User: The target is the protein with UniProt accession Q9XHZ8: MGDTKVETISRLAQWRIENFGPCSFKKSDPFKVGIWNWHLSIERNRYLSVRLFPELSRVSKEQPPVAKFVLRVSNVGPNRRFYISPVYEKLLRTTDDCVWHVDSSFHGRFTIDVEFLDLKICPVNGGEASPVWPTDATMQSISTQTTLKCLSRMLEESILTDVIIHTADGTLSAHKAILSASSTVFKSMFHHDLMEKESSTIHIDDMSRESCMALLSYLYGNITQEEFWKHRLALLGAANKYDITDLKAACEESLMEDINSSNVLERLQEAWLYQLEKLKKGCLMYLFDFGKIYDVREEISSFFRQADRELMLEMFQEVLSVWKPV

The starting nanobody is: EVQLLESGGGEVQPGGSLRLSCAASGFTFSSYAISWYRQAPGKQREWVSTITRGGSTNYAESVKGRFTISRDNAKNTLYLQMSSLRAEDTAVYYCAAFGFTGSTEFDYWGQGTLVTVKP

Computed backbone of the complex, before any changes:
């Protein structure tokens, strides 16, 4: 067992130093990360100087590493102290390309860690460096975008649609599987029909063709921000009716963002209708802040004539909580 | 153990009314959408109505305006108020609960209650 061996796991390398006494220099055995063999070395002056470098070879000369990494030094024991380098991003050709000075003196037993955050092969011809490891985020992004394109095509081109939706002013074609996966109500409607290969018809008489298309665009993952804003209230109604919880929450958050005197009473009614506690509280706070209820004085009579009596009671209770005696 | 138990079925004249109940136990009733289905002799089981966790209701076209679904979460009970009954409403009526928690299409079914509308 030597104290020059570096242990590696994935992108982490650890060098355990057993005894660093009056000797002013140690160099680790080579350890492989990527296509290179690497060394760590330490030198004691007034500081501990830590170096990371590739072993000089034909590979490292022709294909030098570009590395993004962090170095750490810690003592061993229950009261561990750590020194952590900046995140370095460097082309590492020589022993002098990475020198980290630790503003402390270490003796005896301690460890040095290297964590490689990114590692690239630098081409000799000056092209772009190629990654040693594929990034999971990049592959996930490609896979996600491919899937969204497929879903968009399925909807736009009516590929193997199996349900016709009759809206208030037109029809749309869709897929029972997409609808059923997104809504317990649609899952319930199509239970038998999922086993049958026949087309079905459903009626959504409370939505226009355009607003129902916005709902489908949401479910197929291709709704635009403009389309969402235009149809927020219709989408809220649909999300409540078909138990699409994430859409219902998204509509609520959006409607809270732009509460004003021209829309507050309508939004309070919608919040009551769909049991949206956050939106209801937001509307009540707006109305009872600094006399803003006066700004809706012309509409308030009509609102109270149409409002549920329990909503009116709750509004009165909120007035009482705001006007507590001092 | 999960249990759904329908009751309230029986014989009724055309144009009459009947109220079905479905008592639920063994699961968190308030966390599920609950549905009524029916199956006439020799026919496929068909969806009748669904009530969501939040109380929103949906109906098959054949019963819209005549049937009303409701739930009482405090009593863990689902109801179906049927009015203006017709001969074609004769069927065994089932309640079912479902969610997104498993790979099955429906999580739980009741045993059914027979409704007969005599000509």
């Amino acid at each position: 067992m030597g104290d020059t061996k570096v242990e590696t796991i994935s992108r982490l390398a650890q060098w355990r130093i057993e005894n660093f006494g009056p000797c002013s220099f140690k160099k680790s055995d080579p350890f492989k990360v990527g296509i290179w063999n690497w060394h760590l070395s330490i030198e004691r002056n007034r500081y501990l100087s830590v170096r990371l470098f590739p072993e000089l070879s034909r590979v490292s000369k022709e294909q030098p590493p570009v590395a993004k990494f962090v170095l750490r030094v810690s003592n061993v024991g229950p009261n561990r102290r750590f020194y952590i380098s900046p995140v370095y991003e460097k082309l590492l050709r020589t022993t002098d390309d990475c020198v980290w000075h630790v503003d402390s003196s270490f003796h005896g037993r301690f460890t040095i860690d290297v964590e490689f955050l990114d590692l690239k092969i630098c081409p000799v011809n000056g092209g772009e460096a190629s990654p040693v490891w594929p990034t999971d985020a990049t592959m996930q992004s490609i896979s996600t975008q491919t899937t969204l394109k497929c879903l968009s095509r399925m909807l736009e081109e009516s590929i193997l649609t199996d349900v016709i939706i009759h809206t208030a002013d037109g029809t749309l074609s869709a897929h029972k599987a997409i609808l059923s996966a997104s809504s317990t109500v649609f899952k319930s409607m199509f239970h038998h029909d999922l086993m049958e290969k026949e087309s079905s018809t459903i009626h959504i008489d409370d939505m226009s063709r355009e607003s129902c298309m916005a709902l489908l665009s949401y479910l197929y993952g291709n709704i635009t921000q403009e389309e969402f804003w235009k149809h927020r209230l219709a989408l809220l109604g649909a999300a409540n009716k078909y138990d699409i919880t994430d859409l219902k929450a998204a509509c609520e958050e959006s409607l809270m963002e732009d509460i004003n005197s021209s829309n507050v009473l309508e939004r309070l009614q919608e919040a009551w209708l769909y049991q949206l506690e956050k939106l209801k509280k937001g509307c009540l706070m707006y109305l009872f802040d600094f006399g803003k209820i006066y700004d809706v004085r012309e509409e308030i009579s009509s609102f109270f004539r149409q409002a549920d009596r329990e909503l009116m009671l709750e509004m009165f209770q909120e007035v009482l909580s705001v006007w507590k005696p001092v | 153990e999960v249990q759904l138990l329908e009751s309230g079925g029986g014989e009724v004249q055309p144009g009459g009314s009947l109220r079905l109940s479905c008592a639920a136990s063994g699961f968190t009733f308030s966390s599920y959408a609950i549905s009524w289905y029916r199956q006439a002799p020799g026919k496929q089981r068909e969806w009748v109505s669904t009530i969501t966790r939040g109380g929103s209701t949906n109906y098959a076209e054949s019963v819209k305006g005549r049937f009303t679904i409701s739930r009482d979460n405090a009593k863990n009970t689902l109801y179906l108020q049927m009015s203006s009954l017709r001969a074609e409403d004769t069927a065994v009526y089932y309640c079912a609960a479902f969610g997104f928690t498993g790979s099955t299409e429906f999580d739980y079914w009741g045993q059914g209650t027979l409704v007969t509308v005599k000509p």

Where does it sit?

Reply: On a largely helical surface. The nanobody's framework meets target S188, M189, H191 and H192, CDR2 reaches target V185, K241 and D243, and CDR3 touches target T184. Numbering is sequential along each chain, not by an antibody scheme. All structures and outcomes here are computed predictions, untested by experiment.

User: What does the first trial, A33I/F98V, do to the nanobody?

Reply: A33 in CDR1 and F98 in CDR3 both graze target T184, and F98 also brushes target K187 and S188. The variant ranks far lower and is dropped. It has no reliable pose, so contacts cannot explain the loss.

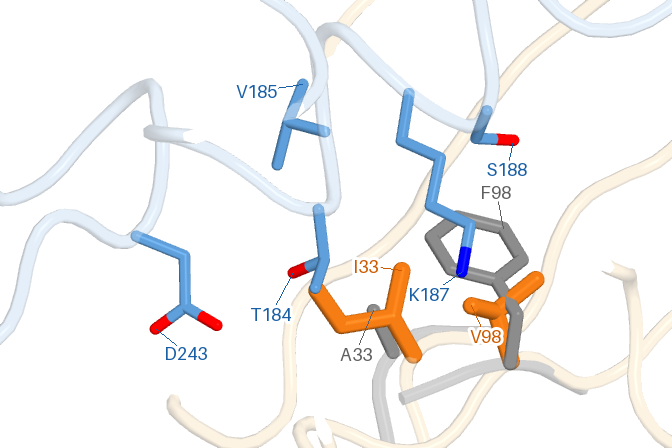
A33I/F98V near target T184, K187 and S188, with old side chains gray, new ones orange and target residues blue. Each close-up shows one of several predicted models, with close polar atoms joined by dashes; the description keeps to bonds found in a majority of the models.

User: And A33V/E61D?

Reply: A33 grazes target T184, while framework E61 rests against target H203, near the like-charged D205. The ranking is about the same, so the starting design stays. V33 packs against T184 and D61 hydrogen-bonds to H203, but binder S35 loses its hydrogen bond to target S188. Gains and losses may cancel.

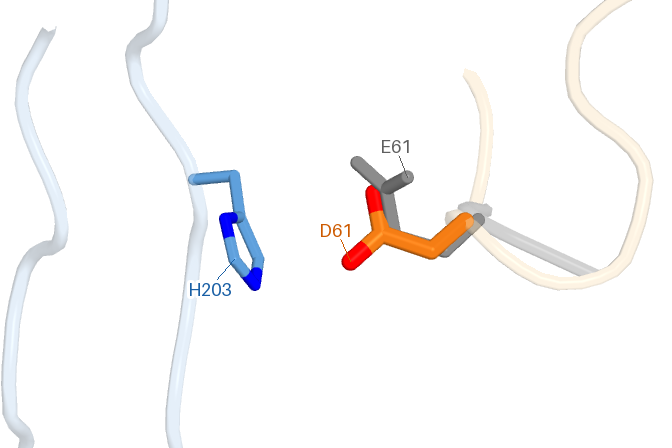
E61D beside target H203.

User: What about G54N/T104E/E105Y?

Reply: G54 in CDR2 lightly touches target Q275. In CDR3, T104 has no lasting contact and E105 brushes target K187. The predicted effect is strongly negative, and the set is discarded. No dependable pose emerges, and no single substitution can be blamed.

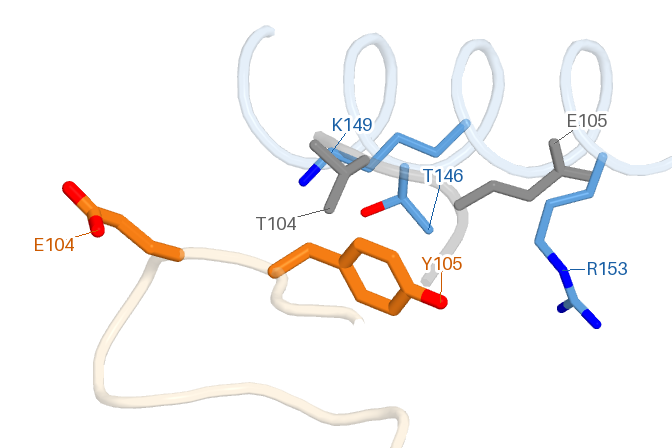
T104E/E105Y with target T146, K149 and R153, the old binder overlaid on the new pose.

User: How does F98I fare?

Reply: F98 skims target T184, K187 and S188. The predicted effect is neutral, leaving the starting design in place. I98 packs against target K187 and H191, but binder F100 loses its packing with T184, possibly offsetting that gain.

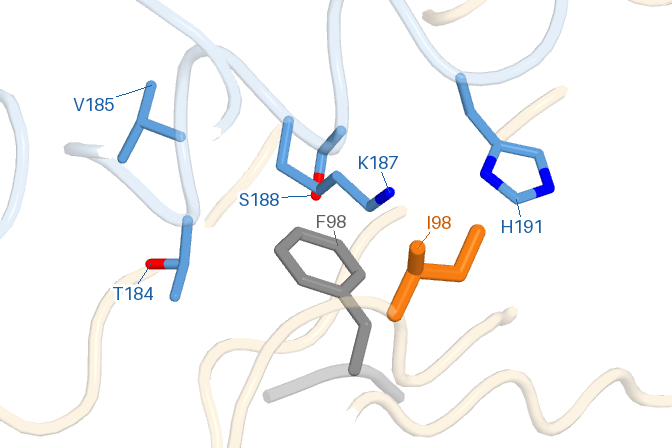
F98I among target T184, K187, S188 and H191.

User: And G54T/F100W?

Reply: G54 grazes target Q275, and F100 in CDR3 lies against target T184. This ranks about level and is not kept. T54 hydrogen-bonds to target N240 and Q275, and W100 reaches target K187 as well as T184. The contacts do not explain why the ranking holds still.

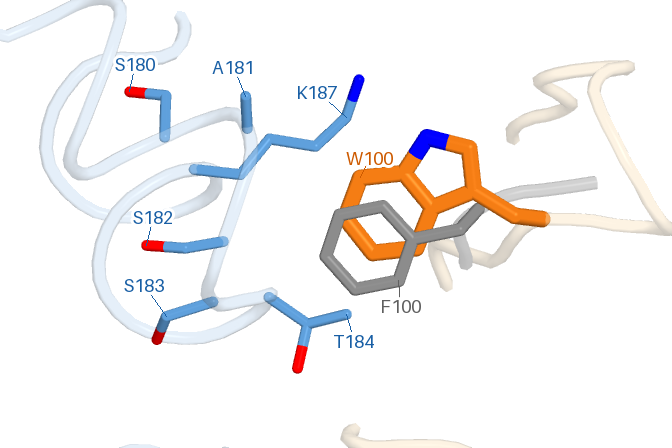
F100W near target S180 through T184 and K187.

User: What happens with F98I/F100W?

Reply: F98 only brushes target T184, K187 and S188, while F100 rests on T184. The pair ranks higher and becomes the best design so far. I98 packs against target K187 and H191, and W100 spreads across target A181, S182, S183, T184 and K187. F98I alone is neutral, so tryptophan makes the difference in this setting. Its broad ring plausibly suits this patch of small residues, perhaps helped by the smaller neighbor at 98.

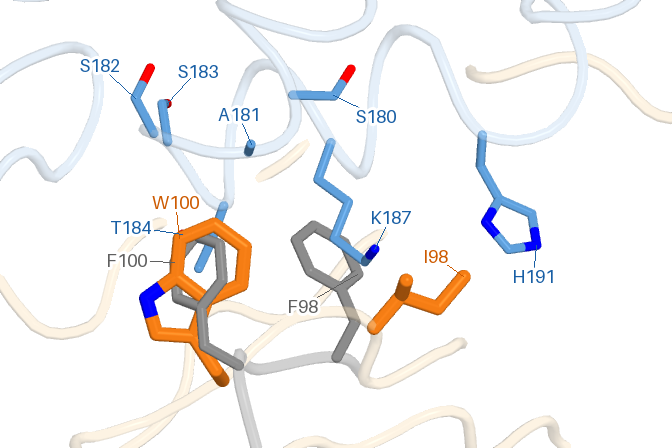
F98I/F100W with target A181 through T184, K187 and H191.

User: On that design, what does A33V/G54T do?

Reply: A33 lightly touches target T184 and D243, and G54 grazes target Q275. The ranking hardly moves, so neither is adopted. V33 packs against T184 and D243. T54 hydrogen-bonds to target N240, but binder S56 loses its bond to that residue's backbone, which may make this an even trade.

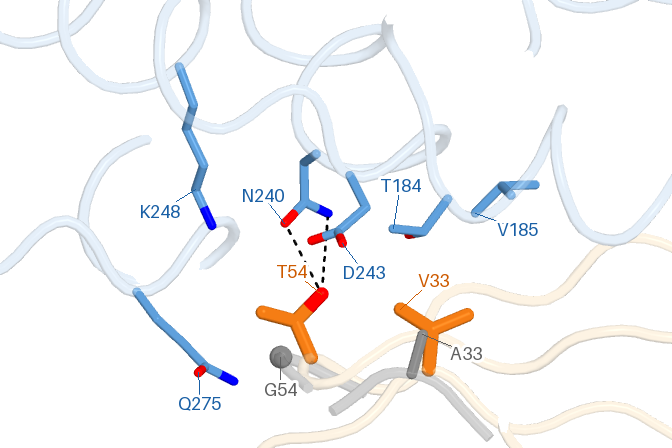
A33V/G54T near target T184, N240, D243 and Q275.

User: And S56W?

Reply: S56 in CDR2 hydrogen-bonds to the backbone and side chain of target N240. The predicted effect is neutral, and serine stays. W56 lies against target N240, K241, L273 and Y274, while binder W100 slips off target A181 and S183. The added packing may only compensate for what is lost.

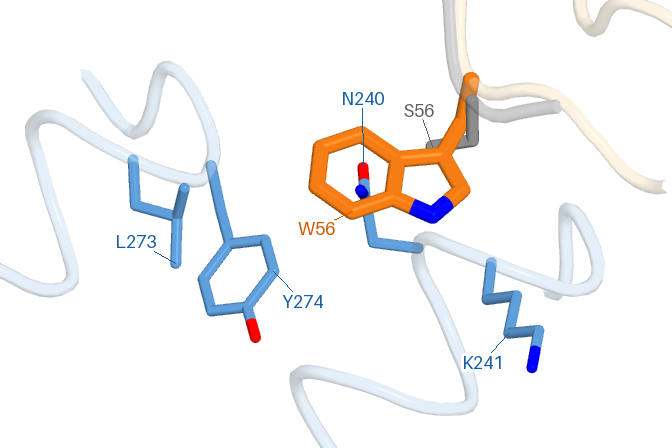
S56W beside target N240, K241, L273 and Y274.

User: What about R53S/S56E?

Reply: R53 in CDR2 forms a salt bridge with target D243, and S56 hydrogen-bonds to target N240. This trial ranks far lower and is rejected, with no trustworthy pose. Removing a positive charge and adding a negative one near D243 is a plausible cause, though the two effects cannot be separated.

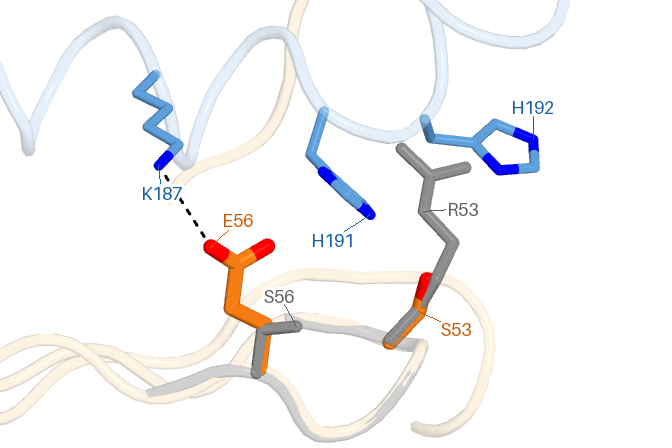
R53S/S56E with target K187, H191 and H192, the old binder overlaid on the new pose.

User: How does G54T do alone?

Reply: G54 just reaches target Q275. The predicted effect is negative, so the best design so far keeps glycine. T54 only skims target N240, K248 and Q275, without the N240 hydrogen bond seen in other trials. Threonine may cost the loop some freedom, and whether a bond repays that seems to depend on other residues.

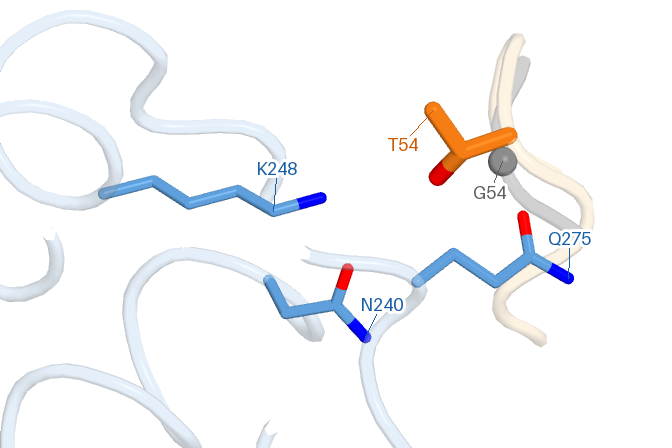
G54T near target N240, K248 and Q275.

User: And A33V/G54T/T104Y?

Reply: A33 brushes target T184 and D243, G54 grazes target Q275, and T104 has no stable contact. The variant ranks higher, and all three substitutions carry forward. V33 packs against D243, while T54 hydrogen-bonds to target N240 and rests on Q275. Since A33V/G54T is neutral on the same background, T104Y appears to tip the balance. Yet Y104 has no stable target contact either, so contacts do not explain the gain; an effect on CDR3 shape is one possibility.

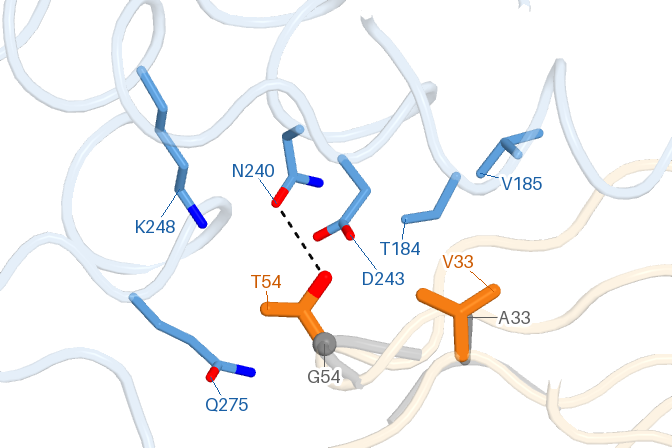
A33V/G54T with target N240, D243 and Q275, the old binder overlaid on the new pose.

User: What does G26M/F27V/I98Q/S103N/D107S do?

Reply: I98 packs against target H191 and D107 brushes it, while G26, F27 and S103 make no lasting contact. The predicted effect is strongly negative, and none is kept. The pose is too uncertain to read. Polar glutamine may suit position 98 poorly, or the other substitutions may disturb CDR1 or CDR3.

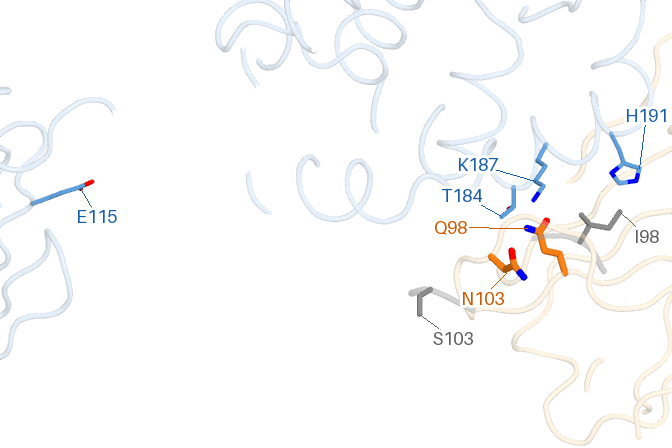
I98Q/S103N with target E115, T184, K187 and H191.

User: And E61A/K64Q/T101S/S103G/F106Y?

Reply: Of these, only E61 has a steady contact, with target H203. The set ranks slightly higher and becomes the best design so far. None of the new residues holds a target contact, so the small gain has no clear source.

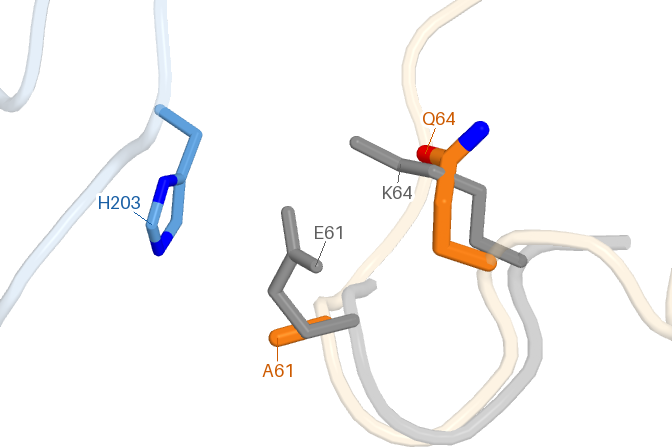
E61A/K64Q with target H203.

User: What about T52S?

Reply: T52 in CDR2 lightly touches target V185, N240 and K241. Serine ranks lower, so threonine stays. S52 still brushes N240 and K241, but binder S56 loses its hydrogen bond to N240, and binder N58 loses its packing with V185 and its bond to the K241 backbone. Threonine's methyl group may help hold these neighbors in place.

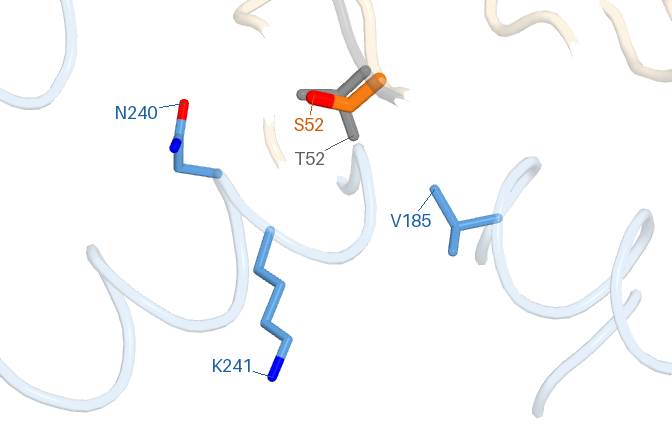
T52S beside target V185, N240 and K241.

User: Which design is best overall?

Reply: The one carrying A33V/G54T/E61A/K64Q/F98I/F100W/T101S/S103G/T104Y/F106Y. It ranks far higher than the start, and its predicted interface is moderately confident.

Its sequence is: EVQLLESGGGEVQPGGSLRLSCAASGFTFSSYVISWYRQAPGKQREWVSTITRTGSTNYAASVQGRFTISRDNAKNTLYLQMSSLRAEDTAVYYCAAIGWSGGYEYDYWGQGTLVTVKP

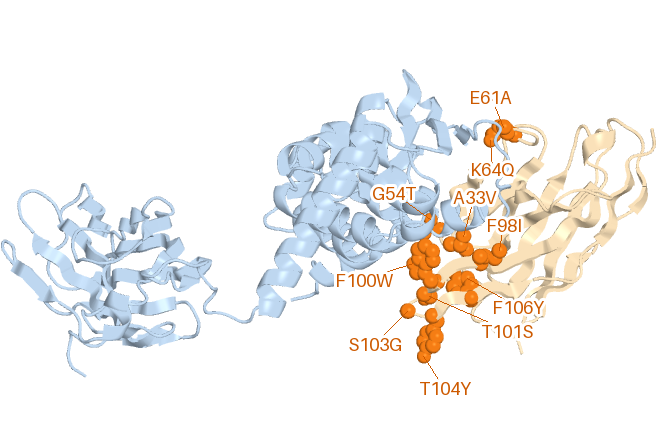
The whole final complex, with the target pale blue, the binder pale orange and side chains that differ from the start as orange spheres.

User: What does this target want from a binder?

Reply: In CDR3, the predictions favor a broad aromatic, W100, over target A181 through T184 and K187, paired with aliphatic I98 against target K187 and H191. Framework aromatics Y37, W47 and W109 cover target S188, M189, H191 and H192, although no trial varies them.

In CDR2, they favor positive R53 opposite target D243, small hydroxyl side chains at 54 and 56 bonding to target N240, and N58 bonding to the target K241 backbone, with T52 apparently in support. Binder V33 and T54 bring a gain only alongside Y104.

The predictions argue against T52S, against G54T alone, and against swapping out R53 while making 56 acidic. Sets placing valine or glutamine at 98 also rank far lower, though neither substitution is isolated. Extra contacts alone often leave the ranking unchanged, so substitutions are best judged in combination.